Q: The target is a bacterial addiction module antidote protein of the HigA family, and the binder is a nanobody, numbered sequentially along its chain.

Target: MWRTTMVTKTNAYPDVAIHPGEYLTEEIEARGISQKELARRMGRPLNAINEIINGKKSITAETALQLEEVMPEIPARFWLNLETDYQLTRALINKSTKAA

Starting nanobody: QLQLVETGGGLVKPGGSLRLSCVVSGFNIYHRPMAWVRQAPGKELEWVSSIFAQFGTIYYEDSVKGRFTISTDNAKNTLYLQMSSLKPEDTAVYYCARVKGLFGAPDGKYDHWGQGTQVTVSS

Predicted structure:
């Protein structure tokens, strides 16, 4: 079971929202897999993968399961956690700028 | 510019303890998986431990489990390795590294390294 080590907001890490696509890009580059090859292995169109990587689409449960099939070392739940963290961080940033 | 600077190495007797530090500038360690990697004399690089602080994810190589503890002080942008029950086979140069991708597994890749700090465990 994972545990967060975040203790206070004064550590200031929620003020940057990192789309899951950035992590996916770095992961496939580390594995030597192109976006085209990833799409082929997932059984998805290249355009669908490109949109996730460029931050235009969120990672759904279906996509997370397909990613886990290709990269079993990374549970589908972890991809969904990345998406949740992104959405929450964006919302907190947006709330902060509206209050100003 | 990215900089990773390790300190805290030294000579210690078997059973002893050391704490290694890695001060990072140029990026926020909270958002990237970070690792300790070591190289014993005449051997290949060996992954020791990794941490992804944003998600509280921590992994250890089997031979160091229960003896080594990885941690971060995110306010200081600093990575630590607390080493206990040190053995002669822990003798190595220890590197702080930034993980490319999500995990610093044994076949992981690293895109930035510190200069290393020598740990010597000897009678």
């Amino acid at each position: 079971m994972w545990r967060t080590t975040m203790v206070t907001k004064t550590n200031a890490y929620p003020d940057v929202a990192i789309h899951p696509g950035e992590y996916l890009t770095e992961e496939i580059e580390a594995r030597g897999i192109s976006q085209k090859e990833l799409a082929r292995r997932m059984g998805r169109p290249l355009n669908a993968i490109n949109e996730i990587i460029n931050g235009k689409k969120s990672i759904t449960a279906e996509t997370a399961l397909q990613l886990e099939e290709v990269m079993p070392e990374i549970p589908a739940r972890f991809w969904l956690n990345l998406e949740t963290d992104y959405q929450l961080t964006r919302a907190l940033i947006n709330k902060s700028t509206k209050a100003a | 510019q990215l900089q990773l600077v390790e300190t805290g190495g030294g000579l210690v007797k078997p059973g002893g303890s050391l704490r290694l530090s890695c001060v990072v500038s140029g990026f926020n360690i909270y958002h990237r998986p970070m690792a300790w990697v070591r190289q014993a004399p005449g051997k290949e690089l060996e992954w020791v431990s990794s941490i992804f602080a944003q998600f509280g994810t921590i992994y250890y190589e089997d031979s160091v489990k229960g003896r080594f503890t990885i941690s971060t002080d995110n306010a200081k942008n600093t990575l630590y390795l607390q080493m206990s029950s040190l053995k002669p086979e822990d003798t190595a140069v220890y590197y702080c590294a930034r993980v490319k991708g999500l995990f610093g597994a044994p076949d992981g890749k690293y895109d930035h390294w510190g200069q290393g700090t020598q740990v010597t465990v000897s009678s």

A: All structures and binding effects here are computed predictions, not experimental measurements.

Q: What does Gln54→Arg/Leu102→Val do to the nanobody?

A: It is predicted to diminish binding. In the parent, Gln54 in CDR2 hydrogen-bonds to target Asp85, while Leu102 in CDR3 nestles among target Tyr23, Ile74, Phe78, Trp79 and Leu82. The mutant cannot be placed reliably. Valine may be too short for that hydrophobic patch, though either change could be responsible.

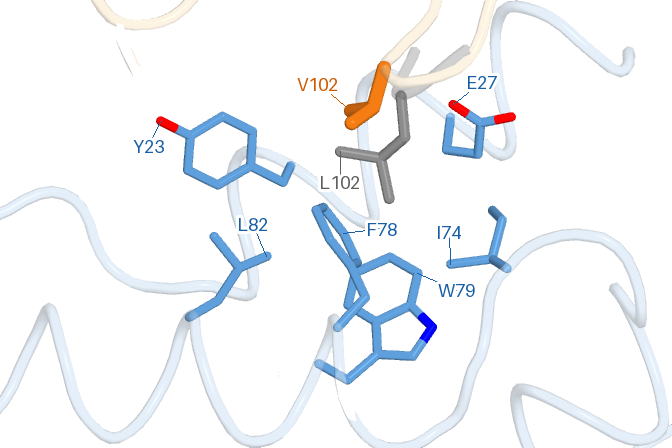
Leu102→Val near target Tyr23, Ile74 and Trp79, with the old side chain gray, the new one orange and target residues blue. These views use one predicted model apiece and draw its polar contacts as dashes; only those that persist from model to model count as bonds in the text.

Q: How does Gln54→Leu/Phe55→Ala/Phe103→Leu compare?

A: It comes out about level in the prediction, so the parent stays. Leu54 trades the hydrogen bond for packing against target Leu82 and Asp85. Ala55 keeps only target Phe78 of the ring's three partners, and Leu103 in CDR3 touches target Glu73 as well as Ile74. The binder shifts, and its Lys100 loses a salt bridge to target Glu29. Gains and losses may cancel.

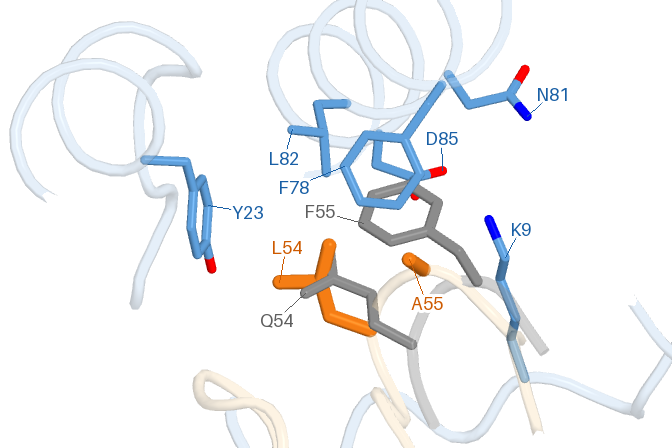
Phe55→Ala and Gln54→Leu beside target Phe78, Leu82 and Asp85.

Q: What about Phe52→Asp/Leu102→Gly?

A: This is a predicted loss, with no dependable binding geometry. The parent's Phe52 in CDR2 rests against target Tyr23 and Phe78, on the same patch as binder Leu102. Putting a charge against those rings while deleting the leucine side chain probably strips away useful nonpolar contact.

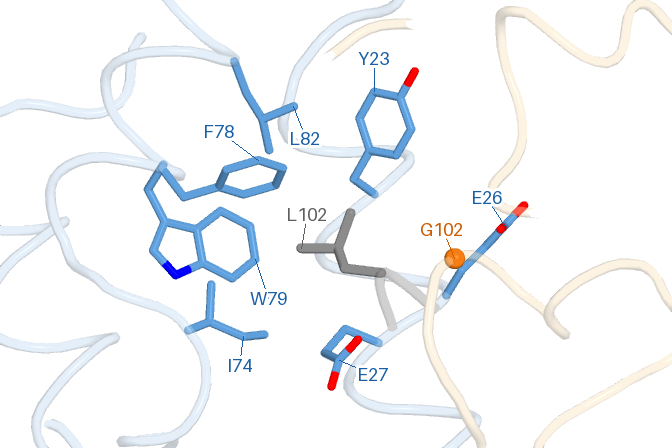
Leu102→Gly overlaid on the parent's pose, with target Tyr23, Ile74, Phe78 and Trp79.

Q: And His31→Arg/Phe55→Ala/Phe103→Leu?

A: Predicted affinity is essentially unchanged, and the parent is kept. In CDR1, His31 lies against target Tyr13 and Ile18; Arg31 keeps Ile18 and hydrogen-bonds to the backbone of target Val16. In a shifted pose, Ala55 makes a backbone hydrogen bond to target Asn81 and Leu103 reaches target Glu73, but the salt bridge to target Glu29 is lost again.

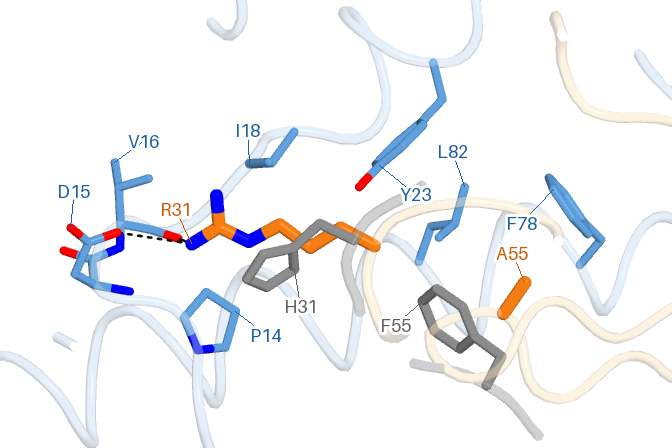
His31→Arg and Phe55→Ala with target Val16, Ile18, Phe78 and Leu82.

Q: What happens with His31→Arg/Gln54→Leu?

A: This pair is expected to enhance affinity greatly, and it becomes the parent. Arg31 now forms salt bridges with target Asp15 and Asp85 and a hydrogen bond to Thr89. Leu54 packs against target Asp85 where glutamine hydrogen-bonded to it. As the binder repositions, its Gly101 gains a backbone hydrogen bond to target Glu26.

Each change has already appeared in a mutant with no net benefit, so they may cooperate: leucine could leave the Asp85 carboxylate free for the long, positively charged arginine.

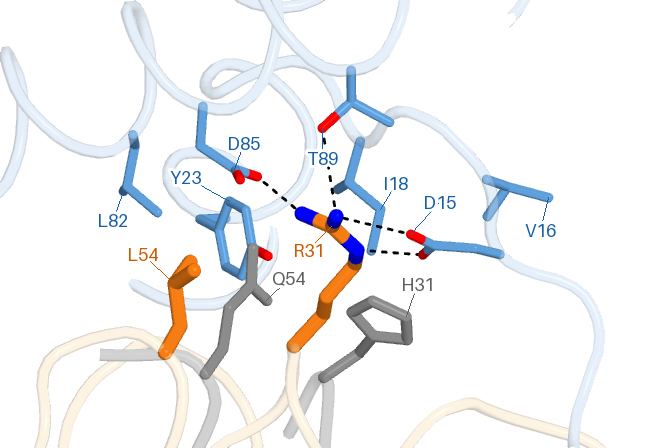
His31→Arg and Gln54→Leu with target Asp15, Asp85 and Thr89.

Q: How does Arg31→His/Ile58→Ala fare?

A: It falls far behind in the prediction, and its placement is uncertain. Histidine is shorter and mostly uncharged, so it probably cannot bridge the two target aspartates. Ile58 in CDR2 only grazes target Met1 and Trp2, which makes the arginine's removal the likelier cause, though that is not isolated.

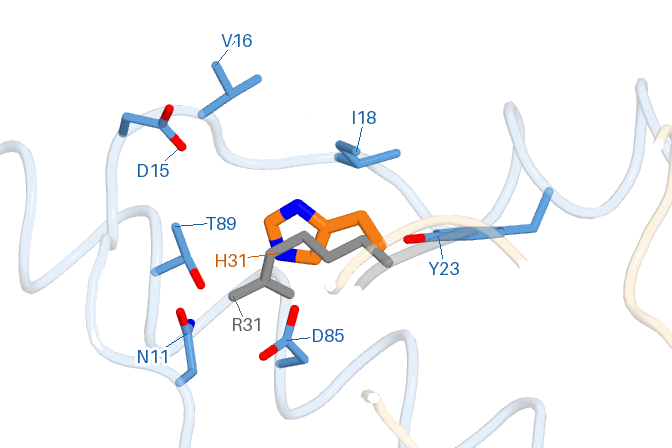
Arg31→His among target Asp15, Ile18, Asp85 and Thr89.

Q: What is the effect of Arg31→Val/Phe52→Leu/Leu102→Val?

A: It is computed to be strongly unfavorable, leaving no trustworthy pose. Valine cannot supply the salt bridges of Arg31, and at 102 it has less reach toward target Tyr23 and Trp79. Phe52 makes only glancing contact in this parent, so its replacement may matter less.

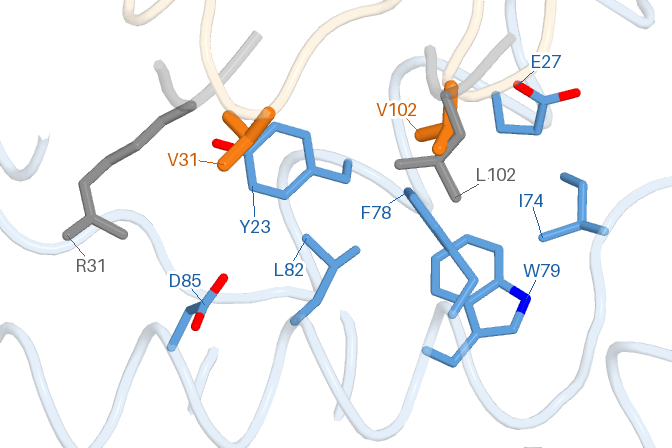
Leu102→Val and Arg31→Val with target Tyr23, Ile74, Trp79 and Asp85.

Q: And Phe55→Tyr/Tyr59→Leu, both in CDR2?

A: That mutant is expected to reduce affinity. Phe55 lies against target Phe78, Asn81 and Leu82. Tyrosine adds hydrogen bonds to the backbone of the latter two but gives up Phe78, perhaps a poor exchange on a largely nonpolar surface. Position 59 has no consistent target contact before or after, though an indirect effect is possible.

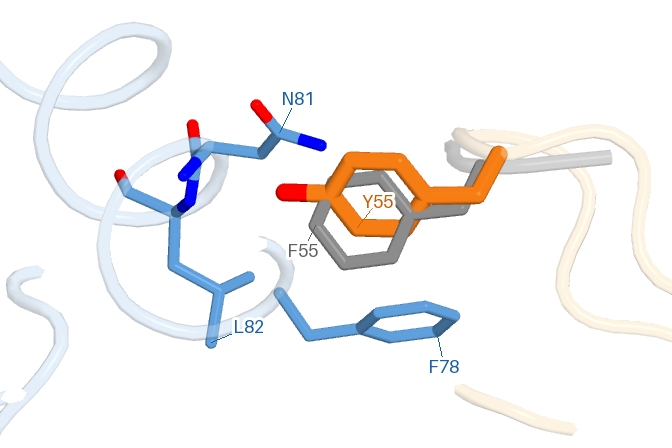
Phe55→Tyr beside target Phe78, Asn81 and Leu82.

Q: Where does Thr57→Glu/Gly101→Asn land?

A: Far behind the parent in the prediction, with no settled pose. Thr57 in CDR2 touches target Phe78, an unpromising neighbor for a carboxylate. Gly101 in CDR3 brings its backbone close enough to bond with target Glu26, and any side chain there might crowd the target helix or reshape the loop.

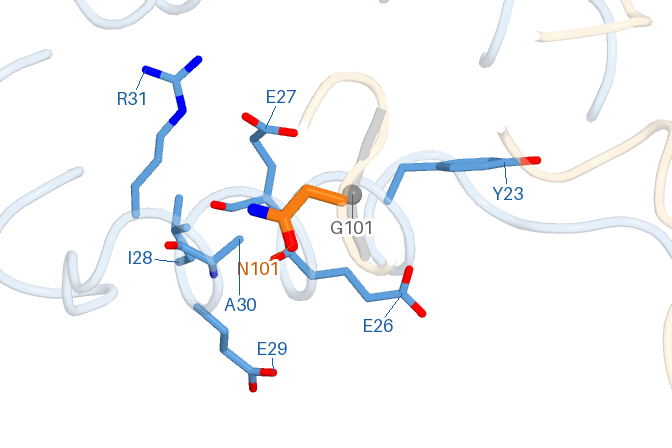
Gly101→Asn overlaid on the parent's pose, near target Glu26, Glu27 and Ala30.

Q: What comes of Gly104→Leu/Lys109→Arg in CDR3?

A: It is predicted to boost binding, and both changes are carried forward. Lys109 simply rests against target Ala30, whereas Arg109 also hydrogen-bonds to that residue's backbone, a role suited to its guanidinium group. Neither glycine nor leucine at 104 holds a steady target contact. The pose shifts, so leucine might act through loop shape, and the credit cannot be divided.

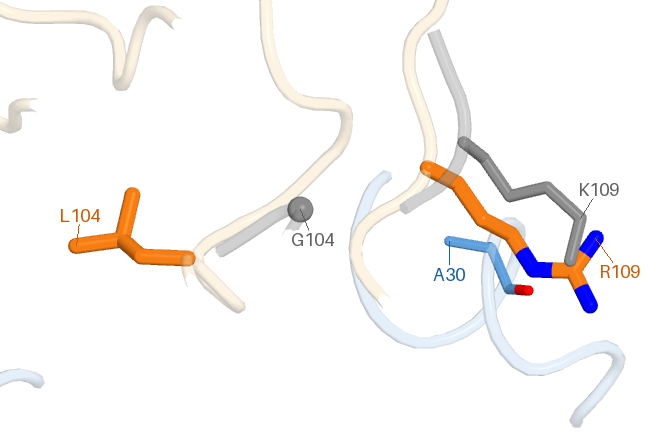
Lys109→Arg and Gly104→Leu with target Ala30.

Q: How about Arg31→Ser/Leu102→Trp?

A: A large predicted loss follows, and the new contacts cannot be assigned with confidence. Serine lacks the charge and reach to join target Asp15 and Asp85. Tryptophan is hydrophobic but may be too bulky for the space leucine occupies beside target Tyr23, Ile74 and Trp79.

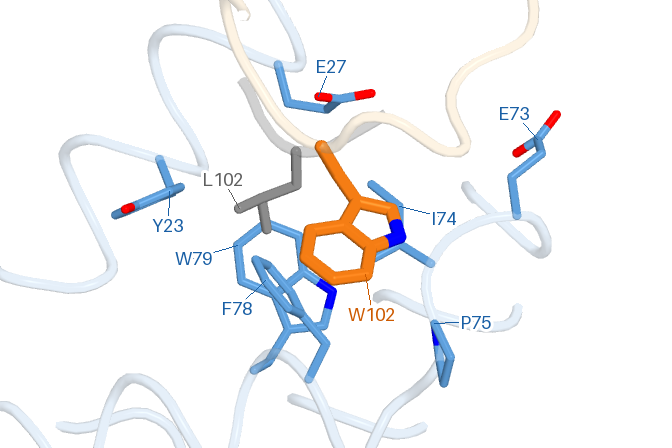
Leu102→Trp among target Tyr23, Ile74, Phe78 and Trp79.

Q: What does Arg31→His/Leu54→Arg give?

A: It comes out behind in the prediction. His31 touches target Val16 and Ile18 but loses both salt bridges and the bond to Thr89. Arg54 picks up target Asp85 and hydrogen-bonds to Tyr23, while the binder shifts and its Arg32 loses a salt bridge to target Glu22. An arginine reaching one aspartate from 54 apparently does not replace one reaching both from 31.

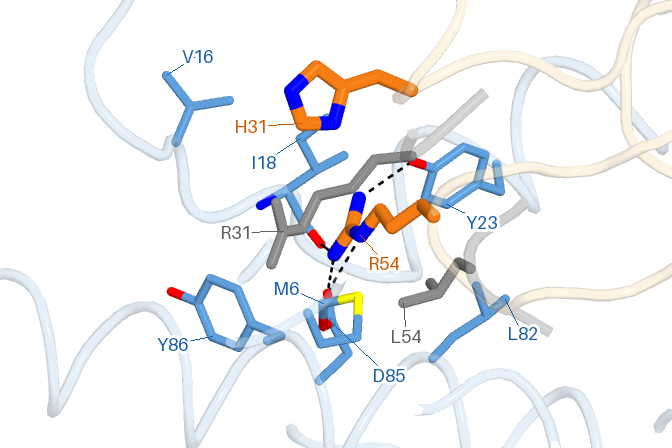
Arg31→His and Leu54→Arg with target Val16, Ile18, Tyr23 and Asp85.

Q: And Asn28→Asp/Arg32→Phe/Gly101→Arg?

A: These changes are expected to reduce affinity sharply, and no reliable complex emerges. Arg32 in CDR1 pairs with target Glu22 and Glu26, which phenylalanine cannot do. Arginine at 101 suits the acidic surface in charge but may not fit where glycine sits. Binder Asn28 only brushes target Pro14 and Asp15, though aspartate could be repelled there.

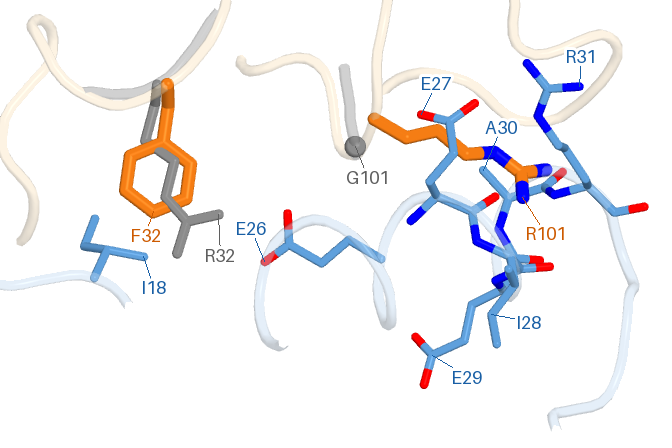
Gly101→Arg and Arg32→Phe overlaid on the parent's pose, near target Ile18, Glu26 and Glu27.

Q: What is the outcome for Phe55→Trp/Lys100→Tyr/Gly101→His?

A: It is computed to be highly unfavorable, with the binder's position unresolved. Lys100 in CDR3 lies along target Glu26 and Ala30 and forms a salt bridge with Glu29; tyrosine removes that charge. Histidine could disturb the close backbone approach at 101, and tryptophan at 55 could crowd target Phe78 and Leu82.

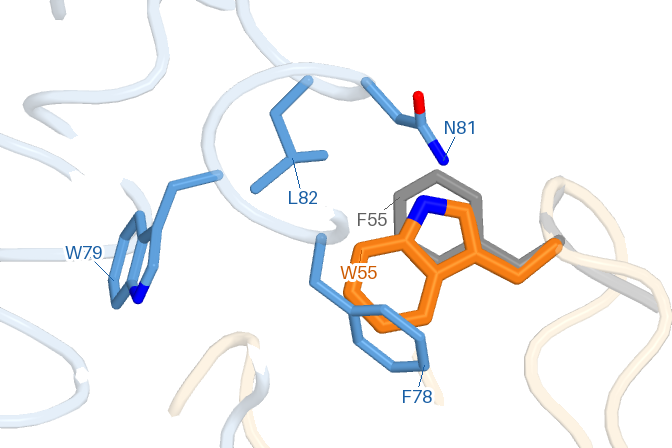
Phe55→Trp overlaid on the parent's pose, beside target Phe78, Asn81 and Leu82.

Q: How does Arg31→Phe/Arg32→His/Arg109→Leu do?

A: It is predicted to diminish binding severely. There is no credible pose to inspect, but the mutant removes both CDR1 arginines that pair with target carboxylates, along with the side chain that bonds to the backbone of target Ala30. Lost charge complementarity is a plausible explanation.

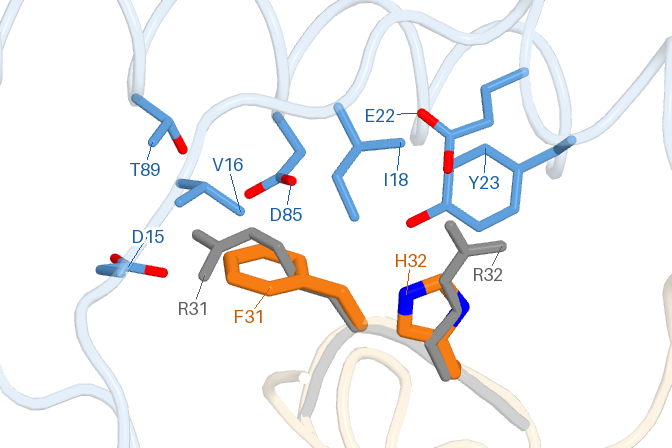
Arg31→Phe and Arg32→His overlaid on the parent's pose, with target Asp15, Glu22 and Asp85.

Q: What about Arg31→His/Thr57→Ala/Arg109→Glu?

A: The prediction puts it far behind, without a well-defined pose. Besides removing the arginine between target Asp15 and Asp85, it introduces a negative charge at 109, near a glutamate-rich target helix. Binder Thr57 scarcely meets target Phe78 in the parent, and its share in the result is unclear.

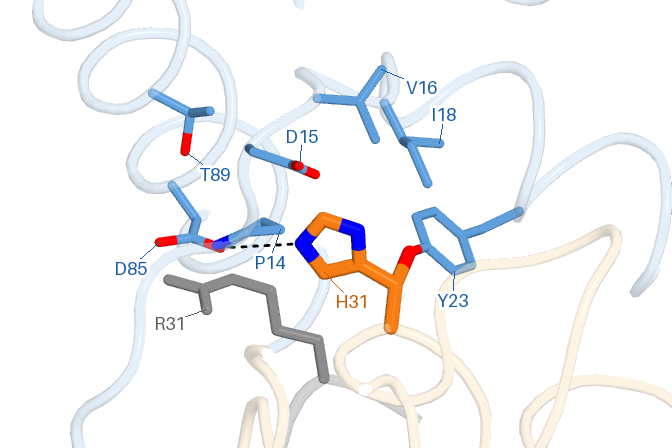
Arg31→His with target Asp15, Tyr23, Asp85 and Thr89.

Q: And Phe55→Ala/Thr57→Ala/Phe103→Leu?

A: This is a predicted gain, and the mutant becomes the parent. Ala55 gives up target Asn81 and Leu82 but keeps Phe78 and adds a backbone hydrogen bond to Arg77. Ala57 now sits against target Phe78, and binder Phe52 gains packing with Phe78 and Leu82. Leu103 keeps target Glu73 but loses a backbone bond to Glu27.

Smaller side chains may let CDR2 settle closer to the helix. The changes at 55 and 103 also appear in the two neutral mutants, so any benefit seems to depend on Ala57 or on the parent around them.

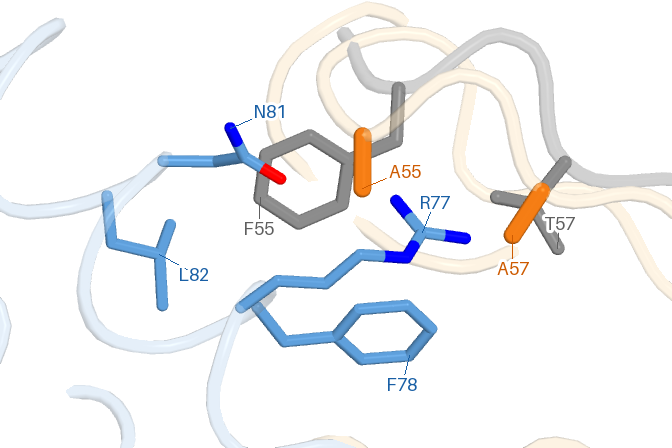
Phe55→Ala and Thr57→Ala beside target Arg77, Phe78 and Leu82.

Q: What does Leu54→Val/Gly101→Leu do?

A: It is expected to reduce affinity greatly, and the mutant cannot be positioned with confidence. Leu54 spans target Asn81, Leu82 and Asp85, which the shorter valine may not manage. Leucine at 101 could obstruct the backbone's approach to target Glu26, consistent with the other replacements of this glycine.

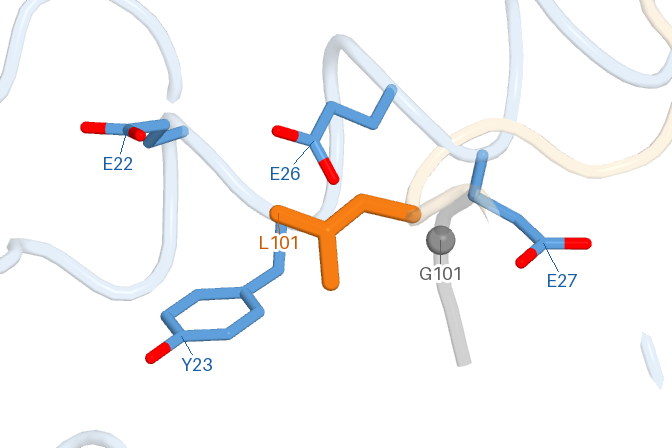
Gly101→Leu overlaid on the parent's pose, near target Tyr23, Glu26 and Glu27.

Q: Which design is best overall?

A: The one carrying His31→Arg/Gln54→Leu/Phe55→Ala/Thr57→Ala/Phe103→Leu/Gly104→Leu/Lys109→Arg. It comes out far ahead of the starting nanobody in the prediction, with a confidently modelled interface.

Final nanobody: QLQLVETGGGLVKPGGSLRLSCVVSGFNIYRRPMAWVRQAPGKELEWVSSIFALAGAIYYEDSVKGRFTISTDNAKNTLYLQMSSLKPEDTAVYYCARVKGLLLAPDGRYDHWGQGTQVTVSS

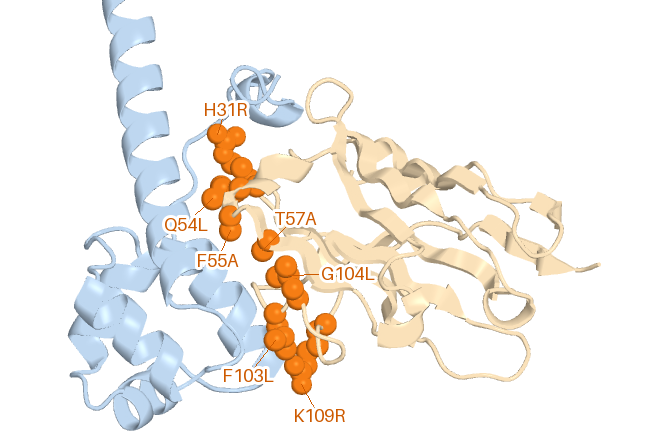
The final complex, with the target pale blue, the binder pale orange and side chains that differ from the start as orange spheres.

Q: What does this target want from a binder?

A: The predictions favor long, positive side chains facing its acidic surface. Binder Arg31 pairs with target Asp15 and Asp85, Arg32 with Glu22 and Glu26, and Lys100 with Glu29, while binder Arg109 bonds to the backbone of target Ala30.

They also favor nonpolar side chains of fitting size. Binder Leu102 fills the patch formed by target Tyr23, Ile74, Phe78, Trp79 and Leu82. Binder Phe52 and Leu54 cover the helix from target Phe78 to Asp85, with small alanines beside them at 55 and 57.

The predictions argue against removing or reversing those positive charges, adding a side chain at Gly101, shrinking or enlarging Leu102, or placing acidic residues near target Phe78. Every mutant combines changes, so these preferences for single positions remain inferences.